# Designing a minibinder against 5-methylcytosine-specific restriction protein A

The target is 5-methylcytosine-specific restriction protein A from Curtobacterium.

Target sequence: MDYRTATREERAAEFIDFATKLHKGRYDYAHVERSYVNGDTKVTIICPDHGPFEQTPREHRRVRETPWGPQRGQGCRDCKGFRNANQELRTQRFIQCATNRHGDKYDYAKVVFIDQKTYVTVICPLHGDFQERPDNHVAEGSVGCKDCHRLARRAGRSKTKRK

Starting binder: PEELLEEFEEELEYVEDDDDLEGVLIEYMWKAVKKAKTDEELLELLKEIVDIFSEFSEENGYEVDAEEVVYEMAMFFPSKVFKEVLEYIRSR

Structure prediction before any mutation:
């Protein structure tokens, strides 16, 4: 599209088409045709869960290259999951880091990664489910399952006591 | 490397909220990973990115957790670079 000759309505339609594809049909753009001025003037977009929000077309359509693939632009701020739009990919990355730390010791089938400080459920095959923050779980020196750790300490204490 | 940092500063001008700032930070740390030829160069680029980010975040009142970003990118950093970047962030 030659934006020097495109009408405002044509530019709005191009934005709506691009954003609909980018955000996989999540948002309602019915008000954008009236709101659209240019890429830096906020438009009104409707989140199905939280209602209207204002955002510039520039940021709404931006695609950033990341190591886990293209990251979609901005969306509704009230969707706490926006930064987790790649939730499955972020969950897989956490599991990979956790596996690097703990090997194959734990089952991560119940993990849903939100952020480093929101507890996830980790399954110890020996002692069952436990809750842990992702940052604690992958940290150097992480003990993981507390029951496994108690058994290891008890075994070590028995050796030390015999001395 | 200087061109990367100038580009990063320019992109910060368009940041509208915390999620956008996080996205720019991730993008430019990833670009540093791709451009750096040595662990030392990567570490220096990442420290400079952290410095620019921290100043911008403080001036504009954003609350983006750089430690969380580094943890999410951990598999793309050499082990010593990952640890040193985390220590640098914590020392600020």
């Amino acid at each position: 599209m030659d934006y020097r000759t495109a009408t405002r309505e044509e530019r709005a339609a191009e934005f709506i088409d691009f954003a609909t594809k980018l955000h996989k049909g999540r948002y309602d753009y019915a008000h954008v045709e009236r709101s659209y001025v240019n890429g830096d003037t906020k438009v009104t977009i409707i989140c199905p869960d939280h209602g209207p929000f204002e955002q510039t077309p520039r940021e709404h359509r931006r695609v950033r290259e990341t190591p886990w693939g293209p990251q979609r632009g901005q969306g509704c701020r009230d969707c706490k999951g926006f930064r987790n739009a790649n939730q499955e990919l972020r969950t897989q990355r956490f599991i990979q880091c956790a596996t690097n730390r703990h090997g194959d010791k734990y089952d991560y089938a119940k993990v849903v990664f939100i952020d480093q400080k929101t507890y996830v459920t980790v399954i110890c095959p020996l002692h069952g489910d436990f809750q842990e923050r992702p940052d604690n779980h992958v940290a150097e020196g992480s003990v993981g399952c507390k029951d496994c750790h108690r058994l290891a300490r008890r075994a070590g204490r028995s050796k030390t006591k015999r001395k | 490397p200087e061109e990367l940092l100038e580009e990063f500063e320019e992109e910060l001008e368009y940041v509208e909220d915390d999620d956008d700032l996080e996205g720019v930070l991730i993008e430019y740390m990833w670009k540093a990973v791709k451009k750096a030829k040595t662990d030392e160069e990567l570490l220096e680029l990442l420290k400079e990115i952290v410095d620019i980010f921290s100043e911008f975040s403080e001036e504009n009142g954003y609350e983006v957790d750089a430690e969380e970003v580094v943890y999410e990118m951990a598999m793309f950093f050499p082990s010593k670079v990952f640890k040193e970047v985390l220590e640098y962030i914590r020392s600020r």

Every structure and outcome here is computed, not measured.

## Design 1: p.Ala74Gly

Does p.Ala74Gly help or harm binding?

Prediction: It helps greatly.

The starting binder has no reliable pose, and Gly74, in the binder's fourth helix, makes no consistent contact with the target, so contacts cannot explain the gain. This design becomes the reference, the best so far, on which further swaps are made.

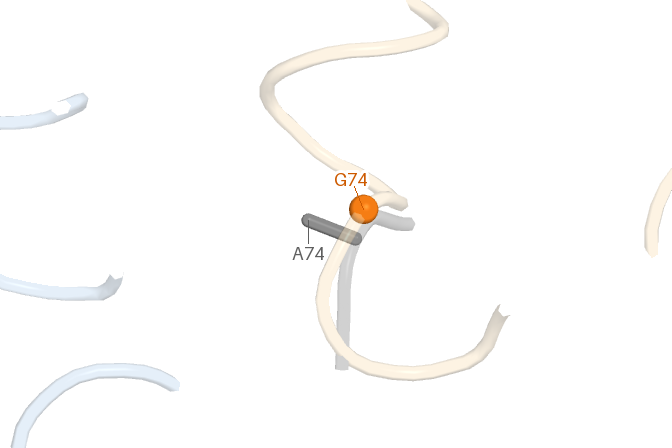
Position 74 in p.Ala74Gly, with the old side chain gray, the new one orange, and no target residue (otherwise blue) near enough to draw. Each close-up shows one of several predicted models, with close polar atoms joined by dashes; a bond that most other predictions lack is treated as absent in the text.

## Design 2: p.Trp30Lys

Does p.Trp30Lys make this a weaker binder?

Prediction: Yes, much weaker.

Trp30, in the binder's second helix, rests against the target's Glu65, Thr66 and Pro67. With lysine, the complex cannot be placed reliably. A thin, charged chain probably cannot replace the broad ring, so Trp30 stays.

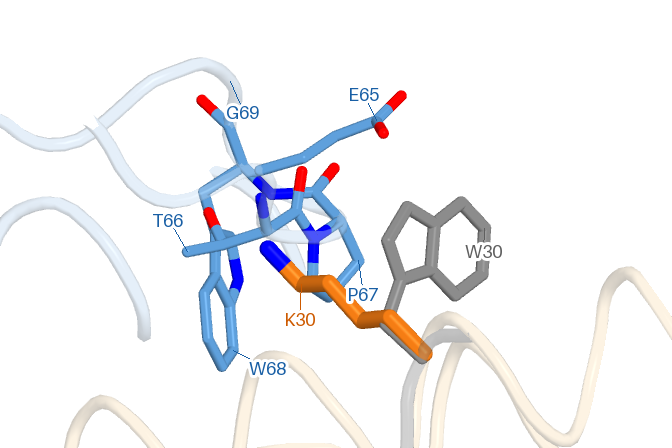
p.Trp30Lys beside target Glu65, Thr66, Pro67 and Trp68.

## Design 3: p.Glu68Ile

With p.Glu68Ile, is the complex more or less stable?

Prediction: More stable.

In the binder's fourth helix, Glu68 hydrogen-bonds to the backbone of target Gln116 but sits near the like-charged Asp115. Isoleucine lies against Gln116 and Asp135, and removing the repulsion plausibly helps.

Elsewhere, binder Asp19 leaves target Lys80 for Asn84 and Arg90, binder Glu22 gains a salt bridge to Arg93, and binder Tyr71 leaves Gln116. This is the new reference.

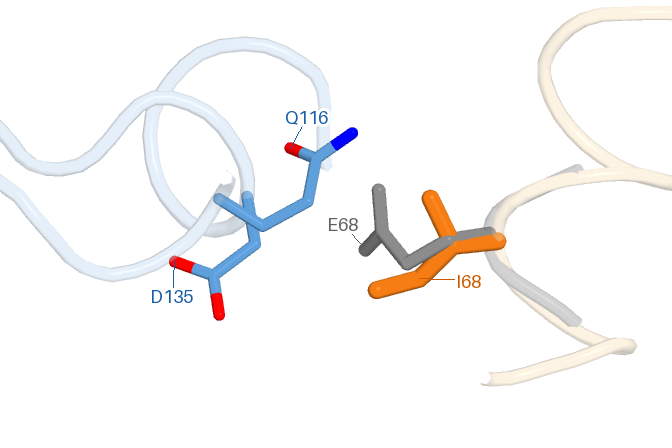
p.Glu68Ile beside target Gln116 and Asp135.

## Design 4: p.Glu72Leu

Does p.Glu72Leu improve on the reference?

Prediction: No, it is a large step backward.

Glu72, also in the binder's fourth helix, touches target Trp68 and Cys97, forms a salt bridge with Arg93 and hydrogen-bonds to Gln116. Leucine only grazes Trp68 and Arg93, apparently giving up the polar bonds without filling the site. The swap is dropped.

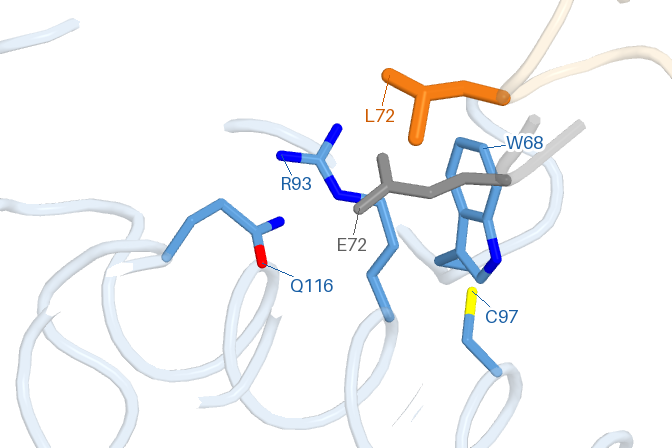
p.Glu72Leu among target Trp68, Arg93, Cys97 and Gln116.

## Design 5: p.Asp20Glu

What does p.Asp20Glu do to affinity?

Prediction: It leaves it about unchanged.

Asp20, in the binder's second helix, pairs with target Arg62 while lying near the like-charged Glu59. Glutamate pairs with Arg77 instead, seemingly an even trade. The reference keeps Asp20.

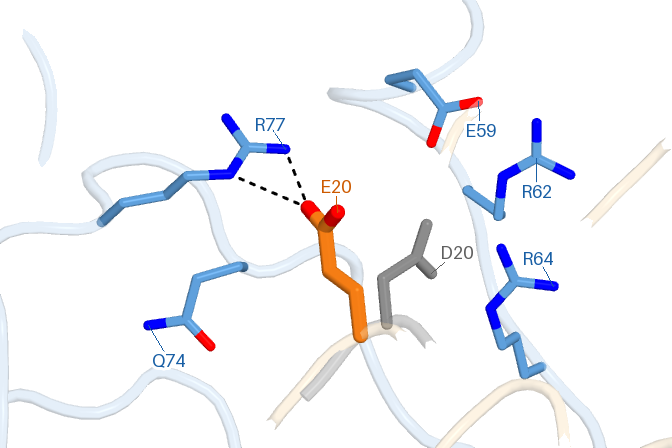
p.Asp20Glu near target Glu59, Arg62 and Arg77.

## Design 6: p.Glu11Asp/p.Glu27Asp/p.Tyr71Met

Does p.Glu11Asp/p.Glu27Asp/p.Tyr71Met help or harm binding?

Prediction: It harms it badly.

Shortening Glu11, in the binder's first helix, moves its salt bridge from target Arg64 to Arg62. Asp27, in the second helix, keeps glutamate's contacts with Arg64. In the fourth, Met71 loses tyrosine's hold on target Ala139 and Glu140. This design cannot apportion the blame, and all three swaps are discarded.

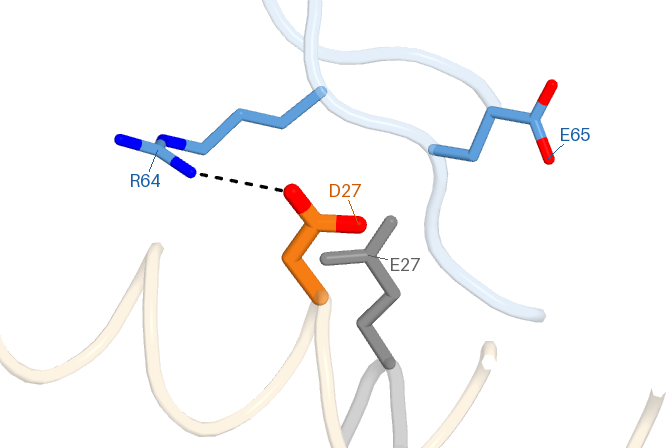
The p.Glu27Asp swap beside target Arg64 and Glu65.

## Design 7: p.Glu11Ser/p.Tyr14Trp/p.Glu72Gln

Does p.Glu11Ser/p.Tyr14Trp/p.Glu72Gln weaken the binder?

Prediction: Yes, considerably.

Binder Ser11 loses the salt bridge to target Arg64, while Trp14, in the same helix, leans on Arg58 as tyrosine does. Binder Gln72 retains only target Trp68, which binder Ile26 no longer touches. The lost charge pairs are likely culprits, though neither is tested alone here. The reference stands.

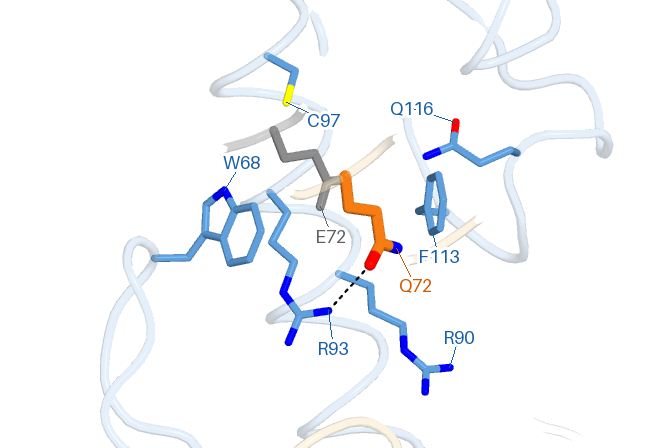
The p.Glu72Gln swap among target Trp68, Arg93, Cys97 and Gln116.

## Design 8: p.Glu22His

Does p.Glu22His make the complex more or less stable?

Prediction: Less stable.

Glu22, in the binder's second helix, forms salt bridges with target Arg90 and Arg93. Histidine, usually neutral, merely rests on Arg93. Binder Ile26 also gains contact with Arg93, but this seems not to repay the lost attraction. Glu22 stays.

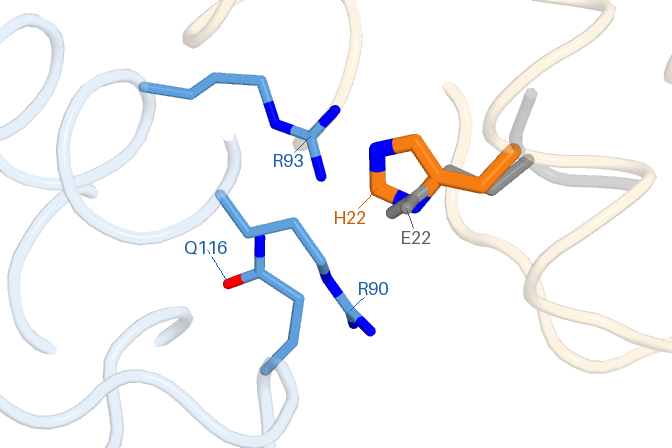
p.Glu22His near target Arg90 and Arg93.

## Design 9: p.Glu11Lys

Is p.Glu11Lys an improvement on the reference?

Prediction: No, it falls far behind.

Binder Glu11 pairs with target Arg64, whereas the lysine variant has no dependable pose. A positive charge is probably repelled by this arginine-rich patch, and Glu11 is retained.

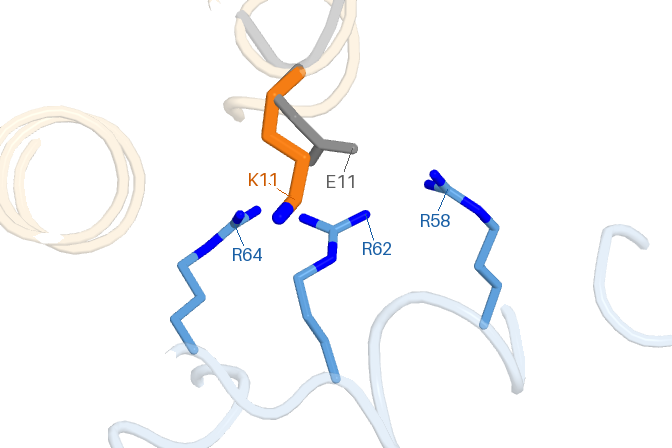
p.Glu11Lys near target Arg58, Arg62 and Arg64.

## Design 10: p.Ile68Met

How does p.Ile68Met affect affinity?

Prediction: It lowers it sharply.

Binder Met68 keeps isoleucine's contact with target Gln116 but loses Asp135. Farther away, binder Asp19 parts from Asn84 and Arg90, and binder Glu22 loses its bridge to Arg93. Since methionine is also uncharged, isoleucine's compact, branched shape likely matters too. Ile68 remains.

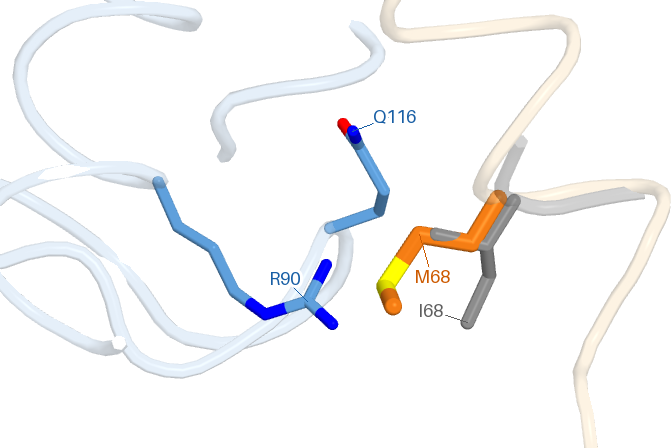
p.Ile68Met near target Arg90 and Gln116.

## Design 11: p.Tyr14Trp/p.Asp17Leu/p.Glu72Tyr

Does p.Tyr14Trp/p.Asp17Leu/p.Glu72Tyr help or harm binding?

Prediction: It helps.

Binder Trp14 adds target Asp40 to its contact with Arg58. In a binder loop, Leu17 settles against target Gln74 and Arg77, which aspartate only brushes. Binder Tyr72 gives up the salt bridge but nestles among target Trp68, Arg93, Phe94, Cys97, Gln116 and Val138, still hydrogen-bonding to Gln116. A ring with a polar tip seems suited to this partly hydrophobic site.

Binder Glu16 also gains a salt bridge to target Lys42. The three swaps share the credit here, and all enter the new reference.

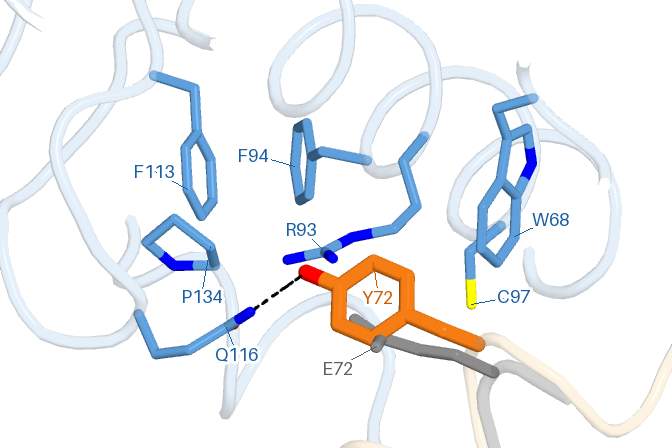
The p.Glu72Tyr swap among target Trp68, Arg93, Phe94, Cys97 and Gln116.

## Design 12: p.Asp20Glu/p.Glu27Asp/p.Tyr72Glu

Is the binder weaker with p.Asp20Glu/p.Glu27Asp/p.Tyr72Glu?

Prediction: Yes, far weaker.

Binder Asp20 now pairs with target Arg64, whereas Glu20 only skims Gln55 and Gln74. Binder Asp27 still holds Arg64. Binder Glu72 regains the bridge to target Arg93 but loses Phe94 and Val138. Several losses may add up, and no swap is kept.

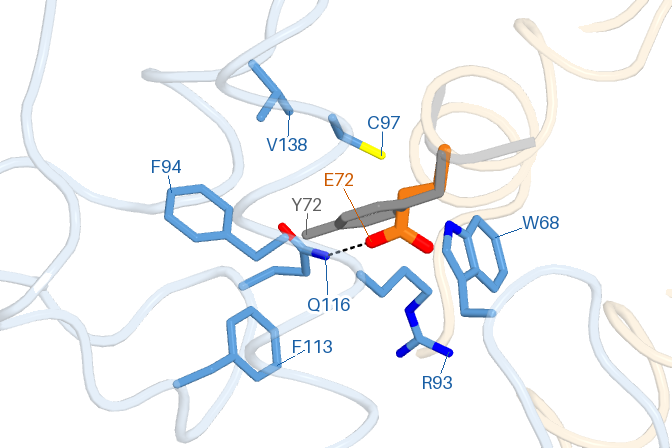
The p.Tyr72Glu swap among target Trp68, Arg93, Phe94 and Val138.

## Design 13: p.Tyr72Glu

With p.Tyr72Glu alone, is the complex more or less stable?

Prediction: Much less stable.

Without binder Tyr72's broad contact, from target Trp68 to Val138, no convincing pose emerges. Trp14 and Leu17 are still in the binder, so the gain in design 11 appears to depend on the tyrosine, which stays.

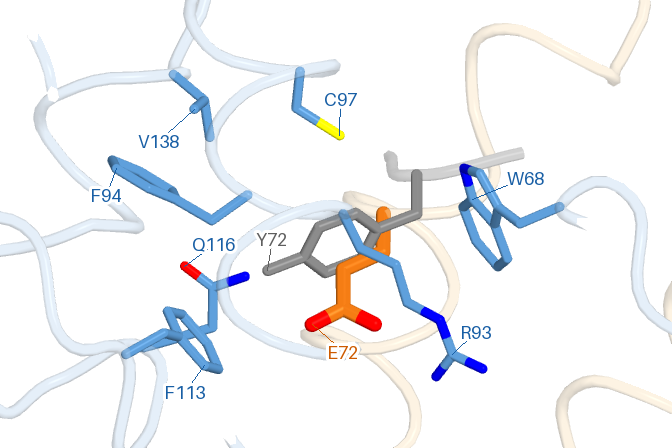
p.Tyr72Glu among target Trp68, Phe94, Cys97 and Gln116.

## Design 14: p.Glu11Asp/p.Trp14Tyr/p.Tyr72Glu

Does p.Glu11Asp/p.Trp14Tyr/p.Tyr72Glu improve on the reference?

Prediction: No, it is a major setback.

Binder Glu11 now bridges target Arg58, Arg62 and Arg64, but aspartate reaches only Arg62. Binder Tyr14 trades target Asp40 for Glu59, and binder Glu72 keeps just Trp68 and a bridge to Arg93. Losing Tyr72 could be enough to explain the result, leaving the other swaps' effects uncertain. The reference is unchanged.

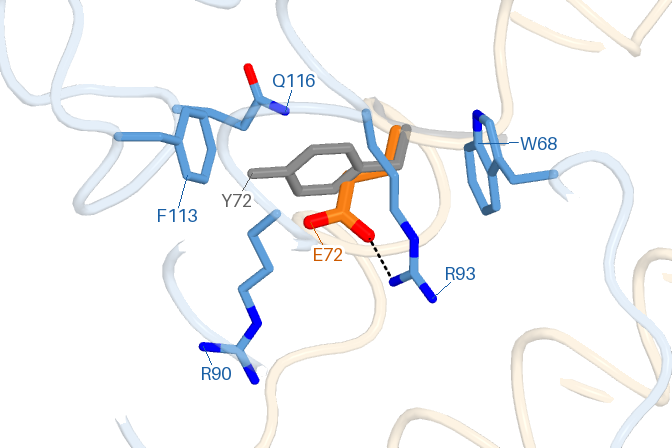
The p.Tyr72Glu swap near target Trp68, Arg93 and Gln116.

## Design 15: p.Glu27Asp

What does p.Glu27Asp alone do to affinity?

Prediction: It lowers it greatly.

Binder Glu27 lies along target Arg64 and forms a salt bridge with it. The aspartate variant has no reliable pose. Its shorter reach may matter, but Asp27 keeps those contacts in designs 6 and 12, so they do not fully explain the loss. Glu27 stays.

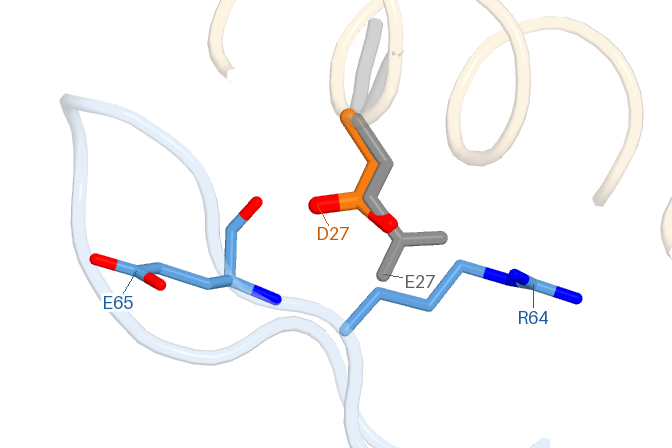
p.Glu27Asp beside target Arg64 and Glu65.

## What this target wants from a binder

The best overall is design 11, which has a confidently modelled interface and is predicted to bind far better than the start. It carries p.Tyr14Trp/p.Asp17Leu/p.Glu68Ile/p.Glu72Tyr/p.Ala74Gly.

Final binder: PEELLEEFEEELEWVELDDDLEGVLIEYMWKAVKKAKTDEELLELLKEIVDIFSEFSEENGYEVDAEIVVYYMGMFFPSKVFKEVLEYIRSR

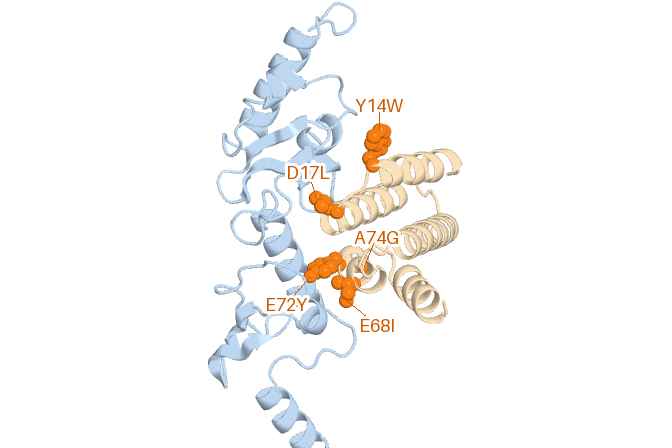
The final complex, with the target pale blue, the binder pale orange and the changed side chains as orange spheres.

The predictions favor acidic side chains facing the target's arginines: binder Glu11 toward Arg58, Arg62 and Arg64, Glu27 toward Arg64, and Glu22 toward Arg90 and Arg93.

They also favor well-fitted packing: binder Trp30 over target Glu65 to Pro67, branched Ile68 against Gln116 and Asp135, and Tyr72 in the site lined by Trp68, Phe94 and Val138. Binder Gly74 is favored for reasons the contacts do not reveal. The binder's Trp14, Leu17 and Tyr71 also touch the target, but none is tested alone.

In the binder, the predictions argue against lysine at 11 or 30, histidine at 22, glutamate or methionine at 68, and leucine or glutamate at 72. They also warn against assuming that acids are interchangeable: either serves at 20, but shortening Glu27 is costly.